Side-chain swaps in a nanobody against the thiosulfate sulfurtransferase GlpE

Target, GlpE from a Gammaproteobacteria bacterium: MNFTRISVEEAAELIRENPGTVQIADIRDDESFETRHIDSAVHLHNSNLPEFLEQGNLEEPLLVYCYHGNMSQSAAAFFAEQGFKQAFSIDGGFEAWELLKQQA

Starting nanobody: EVQLVESGGGVVQPGGSLRLSCAASGFTFSDSYMYWYRQAAGIERELIASISSRGKAIYVDSVKGRFTISRDNSENTMYLQMNSLRAEDTGLYYCAKLRLDPSIPNNFNEPEYYWGQGTLVTVSS

A model of the two together, with the target as the first chain:
């Protein structure tokens, strides 16, 4: 199965249209996550990956993001292989997300 | 010293059945997410099924309905029951476990696995 690249605008729309069901994974470092992150994002790392896989809903969208949208593509591909039917990588990562929110 | 040892492969005719086993040691099997992969000649390994520590099974479409993954935590063993076998199921079958070092944040660029040595399944008339 393949993952999908998604823009920050499309990601924001997906979250608004699917309140409480869109799964969001932040793969940045601890300090970056603690400072600021997308609302409801799970900070994902090696120590909690098994729990994330067991608790995840394979039928609902999963948005994965990093700093700039590069590493999250590999992560989204991994989750697609694990059976997530709608695995997305956010183009531009958290940097682009913040720019979008400044324009609002 | 994680060890995974597959067994149960063999030669079978199309439509036949085989049951593969994966004996695990060197880790807490009952807490582990486990996988079956297969590799046909000249092709990269492909995931075919996974099973959570609590027994939730996931299959790729090409094997769904024909293969059943299961586990016996008291025997530290994972199984793959393969029914209605087809020629395209021929390959080397591996059990696998994610290699997760909790001291590093992630390695999603190239996910790492512990692998068994594989057991060969040949489906031919």
């Amino acid at each position: 199965m393949n993952f999908t690249r998604i823009s920050v605008e499309e990601a924001a729309e997906l979250i608004r249209e699917n309140p409480g069901t869109v799964q969001i994974a932040d793969i940045r470092d601890d300090e970056s996550f603690e400072t600021r992150h997308i609302d409801s994002a799970v900070h994902l790392h090696n120590s909690n990956l098994p729990e994330f896989l067991e608790q995840g809903n394979l039928e609902e969208p999963l948005l994965v993001y990093c700093y700039h949208g590069n590493m999250s593509q590999s992560a989204a591909a991994f989750f697609a292989e694990q059976g997530f039917k709608q695995a997305f990588s956010i183009d531009g990562g958290f940097e682009a997300w913040e720019l979008l929110k400044q324009q609002a | 010293e994680v060890q995974l040892v597959e067994s149960g492969g063999g030669v079978v005719q199309p439509g036949g059945s085989l049951r593969l086993s994966c004996a695990a040691s060197g880790f807490t099997f009952s807490d582990s997410y486990m996988y079956w992969y297969r590799q046909a000649a000249g092709i990269e390994r492909e995931l075919i099924a996974s099973i959570s520590s609590r027994g939730k099974a996931i299959y790729v479409d090409s094997v769904k309905g024909r293969f059943t993954i299961s586990r016996d935590n008291s025997e530290n063993t994972m199984y793959l029951q393969m029914n209605s076998l087809r020629a395209e199921d021929t390959g080397l079958y591996y059990c696998a476990k994610l290699r997760l070092d909790p001291s590093i944040p992630n390695n999603f660029n190239e996910p790492e696995y512990y692998w068994g040595q594989g057991t060969l399944v040949t489906v031919s008339s």

The site is largely helical. The binder's CDR1 and CDR2 meet target Leu53, Glu54, Leu58 and Gln82, while CDR3 covers the target's Asn46 loop and a hydrophobic patch including Ile27, Leu49, Ala75 and Phe78. Numbering is sequential along each chain and follows no antibody scheme.

Every structure and outcome here is a prediction, with no measurement behind it. Each variant is compared with the parent sequence, the best design so far.

1. Q: Is binding preserved in the S53M/P102V variant? A: No, predicted binding is reduced. In the parent, binder Ser53 hydrogen-bonds to target Glu54, and binder Pro102 grazes target Asn46 and Ser47. The variant has no reliable bound model, and neither swap can be singled out.

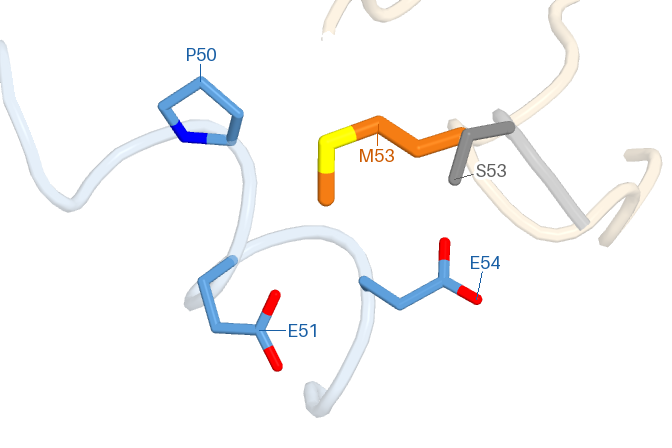
S53M beside target Pro50, Glu51 and Glu54, with the old side chain gray, the new one orange and target residues blue. The close-ups each come from a single predicted structure, whose polar contacts are dashed; only those that persist from model to model count as bonds in the text.

2. Q: Does N107W strengthen or weaken the complex? A: It weakens the modelled complex. Binder Asn107 only brushes target Asn46. A bulky indole may be hard to accommodate there, but the variant's placement is too uncertain to tell.

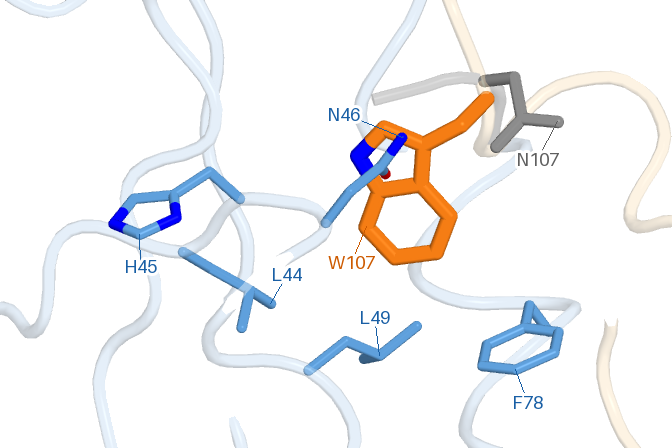
N107W with target Leu44, His45, Asn46, Leu49 and Phe78.

3. Q: Before D101T goes on an order sheet, does it hurt binding? A: Yes, predicted binding suffers. Binder Asp101 makes a backbone hydrogen bond with target Asn46. Branched threonine might distort the loop, though no dependable pose is available to check.

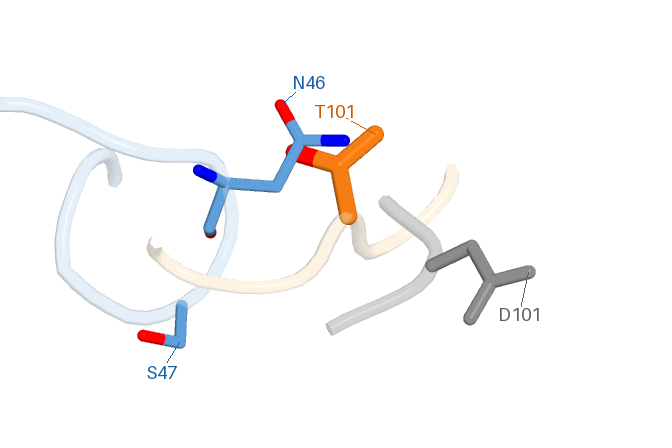
D101T laid onto the parent's pose, near target Asn46 and Ser47.

4. Q: Does I58R push affinity up or down? A: Up, and by a large predicted margin. Binder Ile58 simply rests against target Leu58. Arginine keeps that contact and hydrogen-bonds to the backbone of target Leu53 and Gly56, probably because its long chain brings donors within reach of exposed carbonyls. Binder Tyr37 also gains a bond to target Glu81, and a bond to target Glu54 passes from binder Ser53 to Ser52. This becomes the parent sequence.

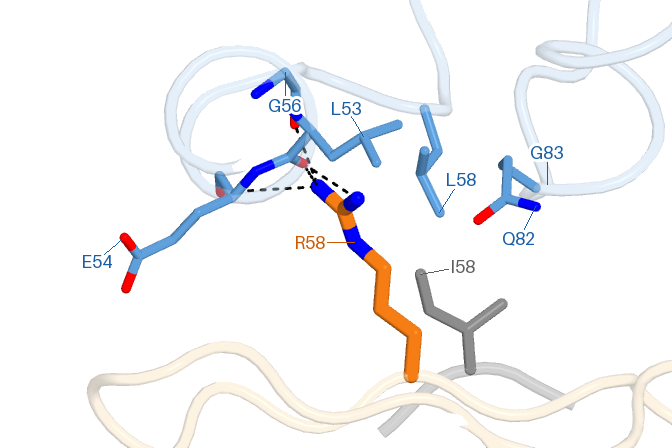
I58R among target Leu53, Glu54, Gly56 and Leu58.

5. Q: True or false: K56R/R58K/N109A/P111L binds less well than the parent sequence. A: False; it is predicted to bind about as well. Binder Lys58 and Arg56 still bond to the target backbone, suggesting that either long, basic residue serves, and binder Leu111 takes over proline's contact with target Phe78. Despite a new salt bridge from binder Asp61 to target Lys85, the parent stays.

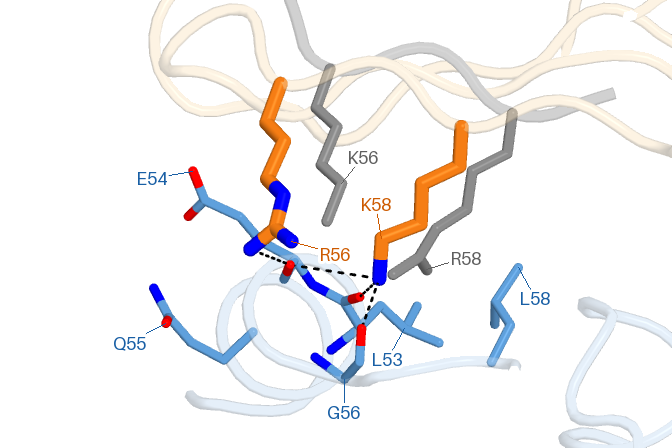
R58K/K56R with target Leu53, Glu54, Gly56 and Leu58.

6. Q: What does S52T do to predicted binding? A: Decline. Binder Thr52 still touches target Glu54 but loses serine's hydrogen bond, and binder Lys56 loses its bond to that glutamate's backbone. The added methyl may crowd this corner.

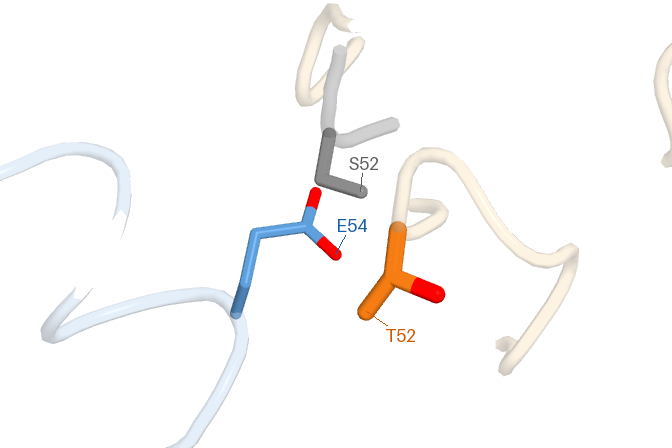
S52T beside target Glu54.

7. Q: Is binding preserved with Y33L/N106F? A: Preserved and improved, by prediction. Binder Asn106 only skims the target in the parent, whereas Phe106 lies against target Leu49 and Phe78 and makes a backbone hydrogen bond with Asn46. Binder Leu33 keeps tyrosine's contacts with target Leu53 and Glu54 but gives up Pro50. Covering hydrophobic surface plausibly helps, although neither swap is tested alone. Both carry forward.

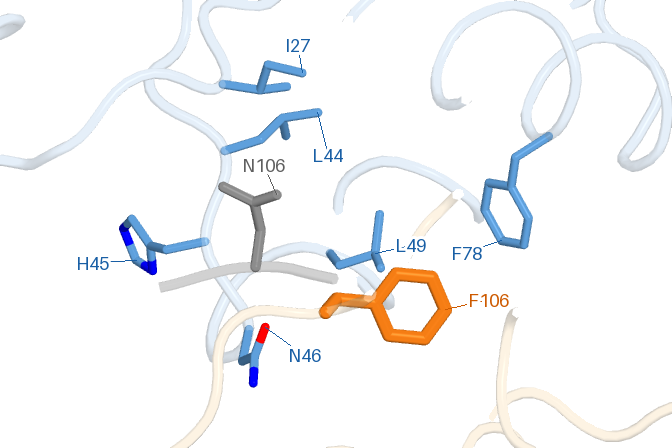
N106F with target Leu44, Asn46, Leu49 and Phe78.

8. Q: Does Y35N/R58F/L100D/N109D strengthen or weaken the complex? A: It is expected to weaken it greatly, and no trustworthy pose emerges. In the parent, binder Tyr35 bonds to target Gln82, binder Arg58 bonds to the target backbone, and binder Leu100 leans on target Pro50. A phenylalanine side chain cannot donate hydrogen bonds, and aspartate suits nonpolar surfaces poorly, so several causes are plausible.

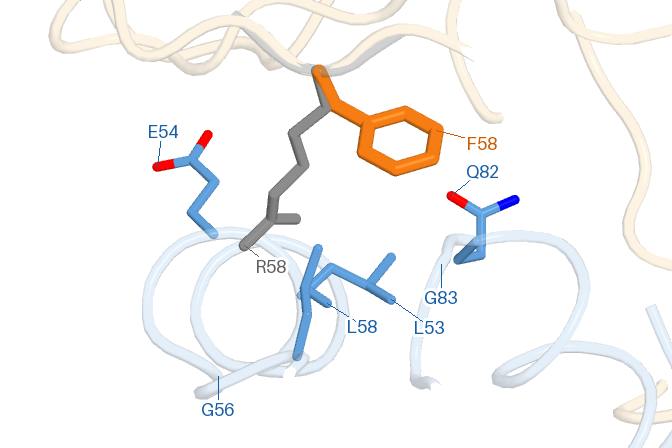
R58F laid onto the parent's pose, near target Leu53, Gly56 and Leu58.

9. Q: Suppose we order L100F/P102L: does it hurt binding? A: Yes, predicted binding suffers badly. Binder Phe100 keeps target Pro50 and adds Leu49, while binder Leu102 presses on target Asn46 and Ser47, where proline made little contact. The added contacts do not explain the drop.

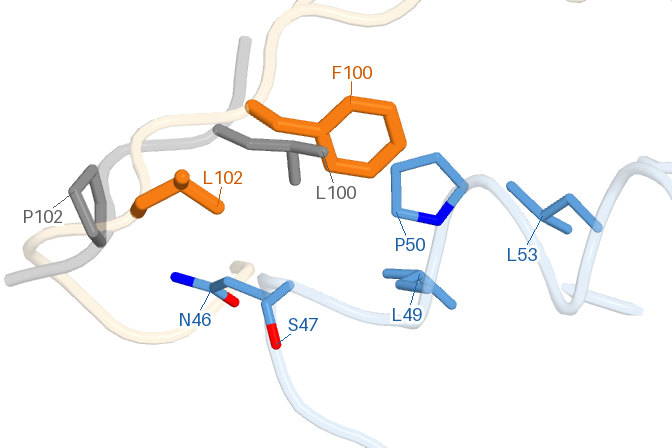
L100F/P102L with target Asn46, Ser47, Leu49 and Pro50.

10. Q: Which way does S52N/S53Y/L98R/F108R move affinity? A: Far down, as computed. In the parent, binder Ser52 and Ser53 meet target Glu54, binder Leu98 touches target Phe78, and binder Phe108 nestles among target Leu49, Ala75, Phe78 and Phe79. Burying arginines in that patch is probably costly, but the variant cannot be placed reliably and the swaps are not separated.

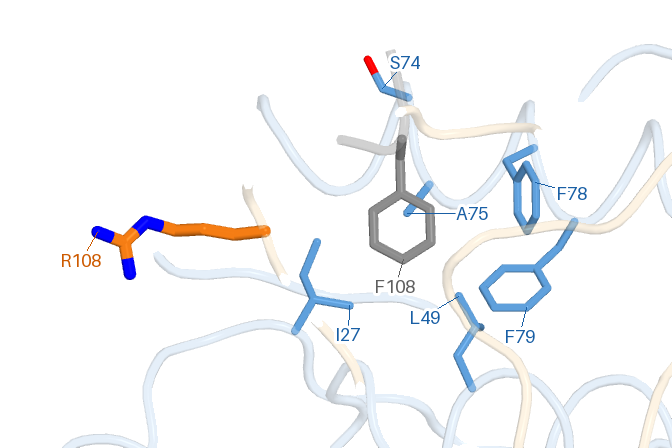
F108R laid onto the parent's pose, among target Leu49, Ala75, Phe78 and Phe79.

11. Q: True or false: Y35Q/S53H/L100S/P111W binds less well than the parent sequence. A: True, far less well in the prediction. Each new residue keeps its target partner, but binder Gln35 bonds to target Gln82 without tyrosine's packing. Binder Phe106, though unchanged, lets go of target Asn46 and Phe78, so some of the cost may be indirect.

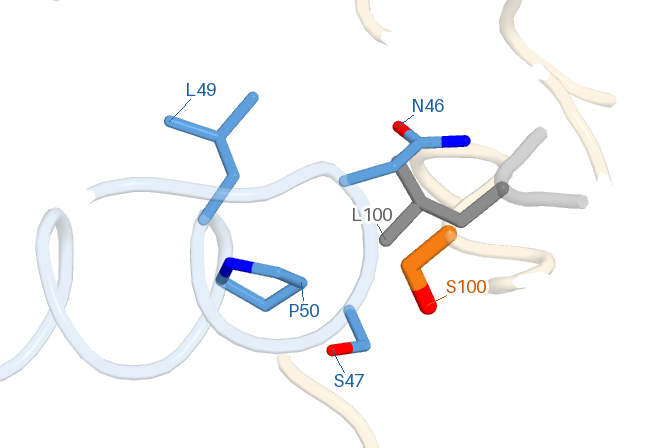
L100S with target Asn46, Ser47, Leu49 and Pro50.

12. Q: What verdict describes the effect of Y35F/R58H? A: Decline, predicted to be steep. Lacking the hydroxyl, binder Phe35 loses the hydrogen bond to target Gln82 and hardly reaches it. Binder His58 still touches target Leu58 but makes none of arginine's backbone bonds. Either loss could matter.

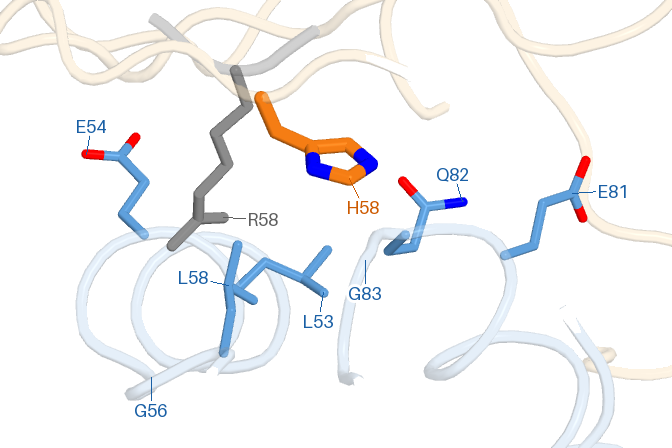
R58H with target Leu53, Gly56, Leu58 and Gly83.

13. Q: Is binding preserved in F106L/N107I/N109A/P111L? A: Preserved and improved in the model. Binder Leu106 gives up target Phe78 and a backbone bond, but fits along target Leu44, His45, Asn46 and Leu49. Binder Leu111 keeps proline's contact with target Phe78, while binder Ile107 and Ala109 stay peripheral. N109A/P111L also appears in the neutral fifth variant, which hints at the other swaps without isolating them. All four enter the parent sequence.

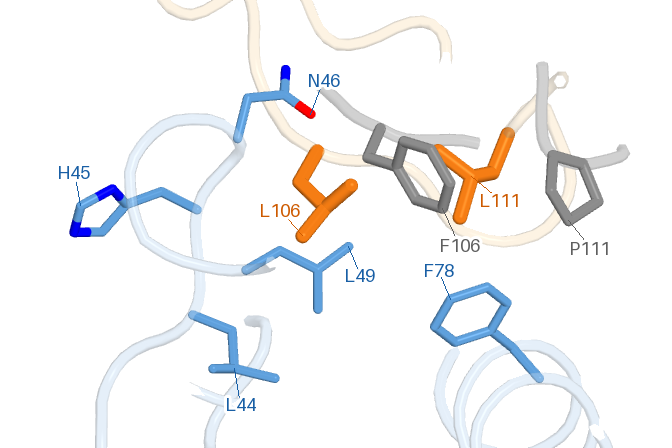
F106L/P111L with target Leu44, His45, Asn46, Leu49 and Phe78.

14. Q: Does R58L/L106H/F108Y/Y113V strengthen or weaken the complex? A: It sharply weakens the predicted complex, leaving its geometry uncertain. The swaps remove the groups through which binder Arg58 bonds to the target backbone and binder Tyr113 to target Gln82. They also add polarity at binder positions 106 and 108, which face largely nonpolar surface. Any of these may contribute.

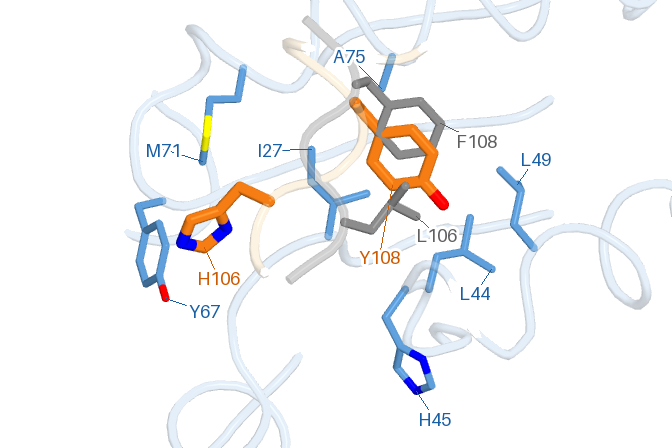
F108Y/L106H with target Ile27, Leu44, His45, Leu49 and Ala75.

15. Q: Before we order L33M/F108L, does it hurt binding? A: Yes, computed binding suffers greatly. Binder Leu108 retains target Ala75, Phe78 and Phe79 but loses the ring's contacts with Ile27, Leu49 and Ser74, suggesting an underfilled pocket. Binder Met33 also loses target Pro50, so the cost may be shared.

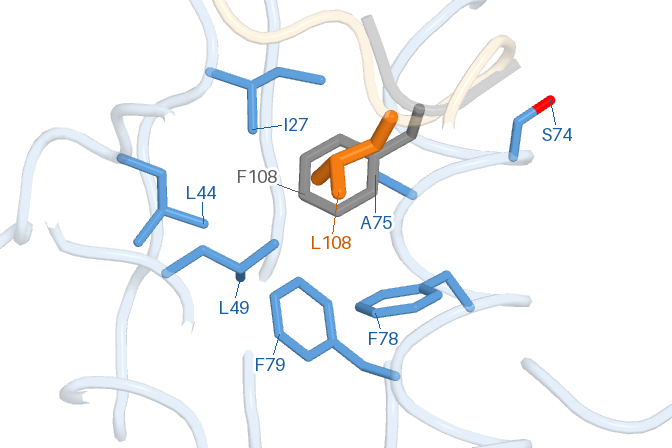
F108L among target Ile27, Leu49, Ser74, Ala75, Phe78 and Phe79.

16. Q: In your view, does S52G push affinity up or down? A: Neither, the prediction suggests. Binder Gly52 loses serine's hydrogen bond to target Glu54, but binder Ser53 and Arg54 gain backbone bonds to it, perhaps compensating. Threonine's earlier cost may therefore reflect bulk more than the missing bond. The parent keeps serine.

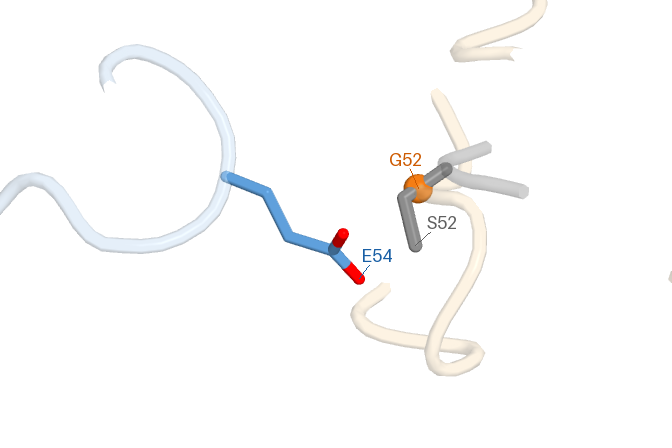
S52G beside target Glu54.

17. Q: True or false: R58S/L106Y binds less well than the parent sequence. A: True, predicted binding is much poorer. Serine is probably too short for binder Arg58's bonds to the target backbone, and tyrosine may not fit where binder Leu106 meets target Leu44 and Leu49. Without a credible pose, both remain inferences.

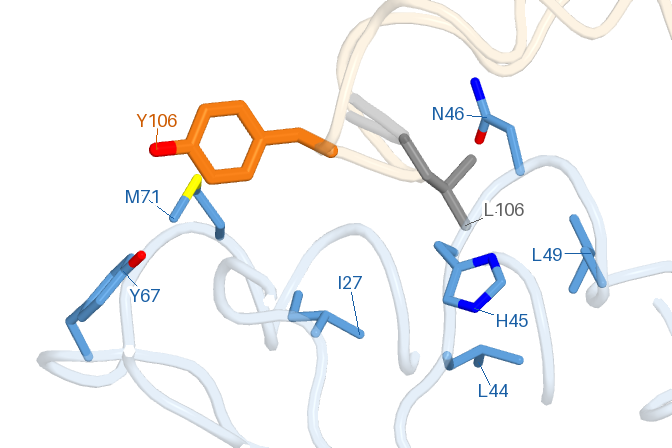
L106Y with target Leu44, His45, Asn46 and Leu49.

18. Q: What follows from L33A/K56R/P102S/A109G? A: Decline, and a large one as modelled. Binder Ala33 loses leucine's hold on target Pro50 and Leu53, while binder Arg56 still bonds to the target backbone. Binder positions 102 and 109 remain marginal contacts, but serine and glycine could loosen CDR3. Lost packing and added flexibility are both possible causes.

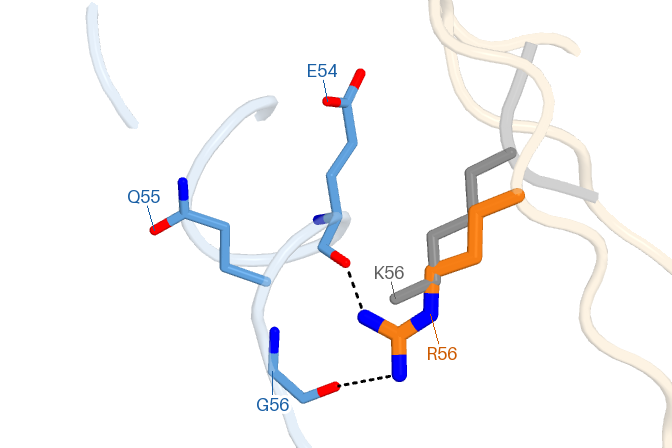
K56R beside target Glu54, Gln55 and Gly56.

The best design is variant 13, which carries Y33L/I58R/N106L/N107I/N109A/P111L relative to the start. Its interface is confidently modelled, and it is predicted to bind far better than the starting nanobody.

Final sequence: EVQLVESGGGVVQPGGSLRLSCAASGFTFSDSLMYWYRQAAGIERELIASISSRGKARYVDSVKGRFTISRDNSENTMYLQMNSLRAEDTGLYYCAKLRLDPSIPLIFAELEYYWGQGTLVTVSS

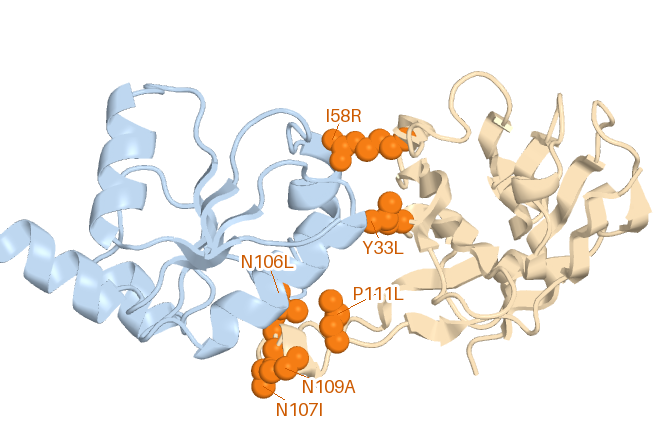
The whole final complex, with the target pale blue, the binder pale orange and side chains that differ from the start as orange spheres.

What does this target want from a binder? The predictions favor a long, basic hydrogen-bond donor at binder position 58, arginine or apparently lysine, reaching the target backbone from Leu53 to Gly56. They also favor hydrophobic cover: binder Phe108 in the pocket lined by target Ile27, Leu49, Ala75 and Phe79, with binder leucines at 106 along the target's Asn46 loop, at 33 and 100 around target Pro50, and at 98 and 111 on target Phe78. Among the polar contacts, the favored design bonds binder Tyr35 and Tyr113 to target Gln82, keeps binder Asp101 beside target Asn46, and leaves binder position 52 small next to target Glu54.

The predictions disfavor threonine at binder position 52 or 101 and tryptophan at 107. With less certainty, because those swaps come in groups, they also disfavor short or nonpolar residues at 58, polar or smaller ones at 108, polar rings at 106, alanine at 33, and replacing Tyr35 or Leu100.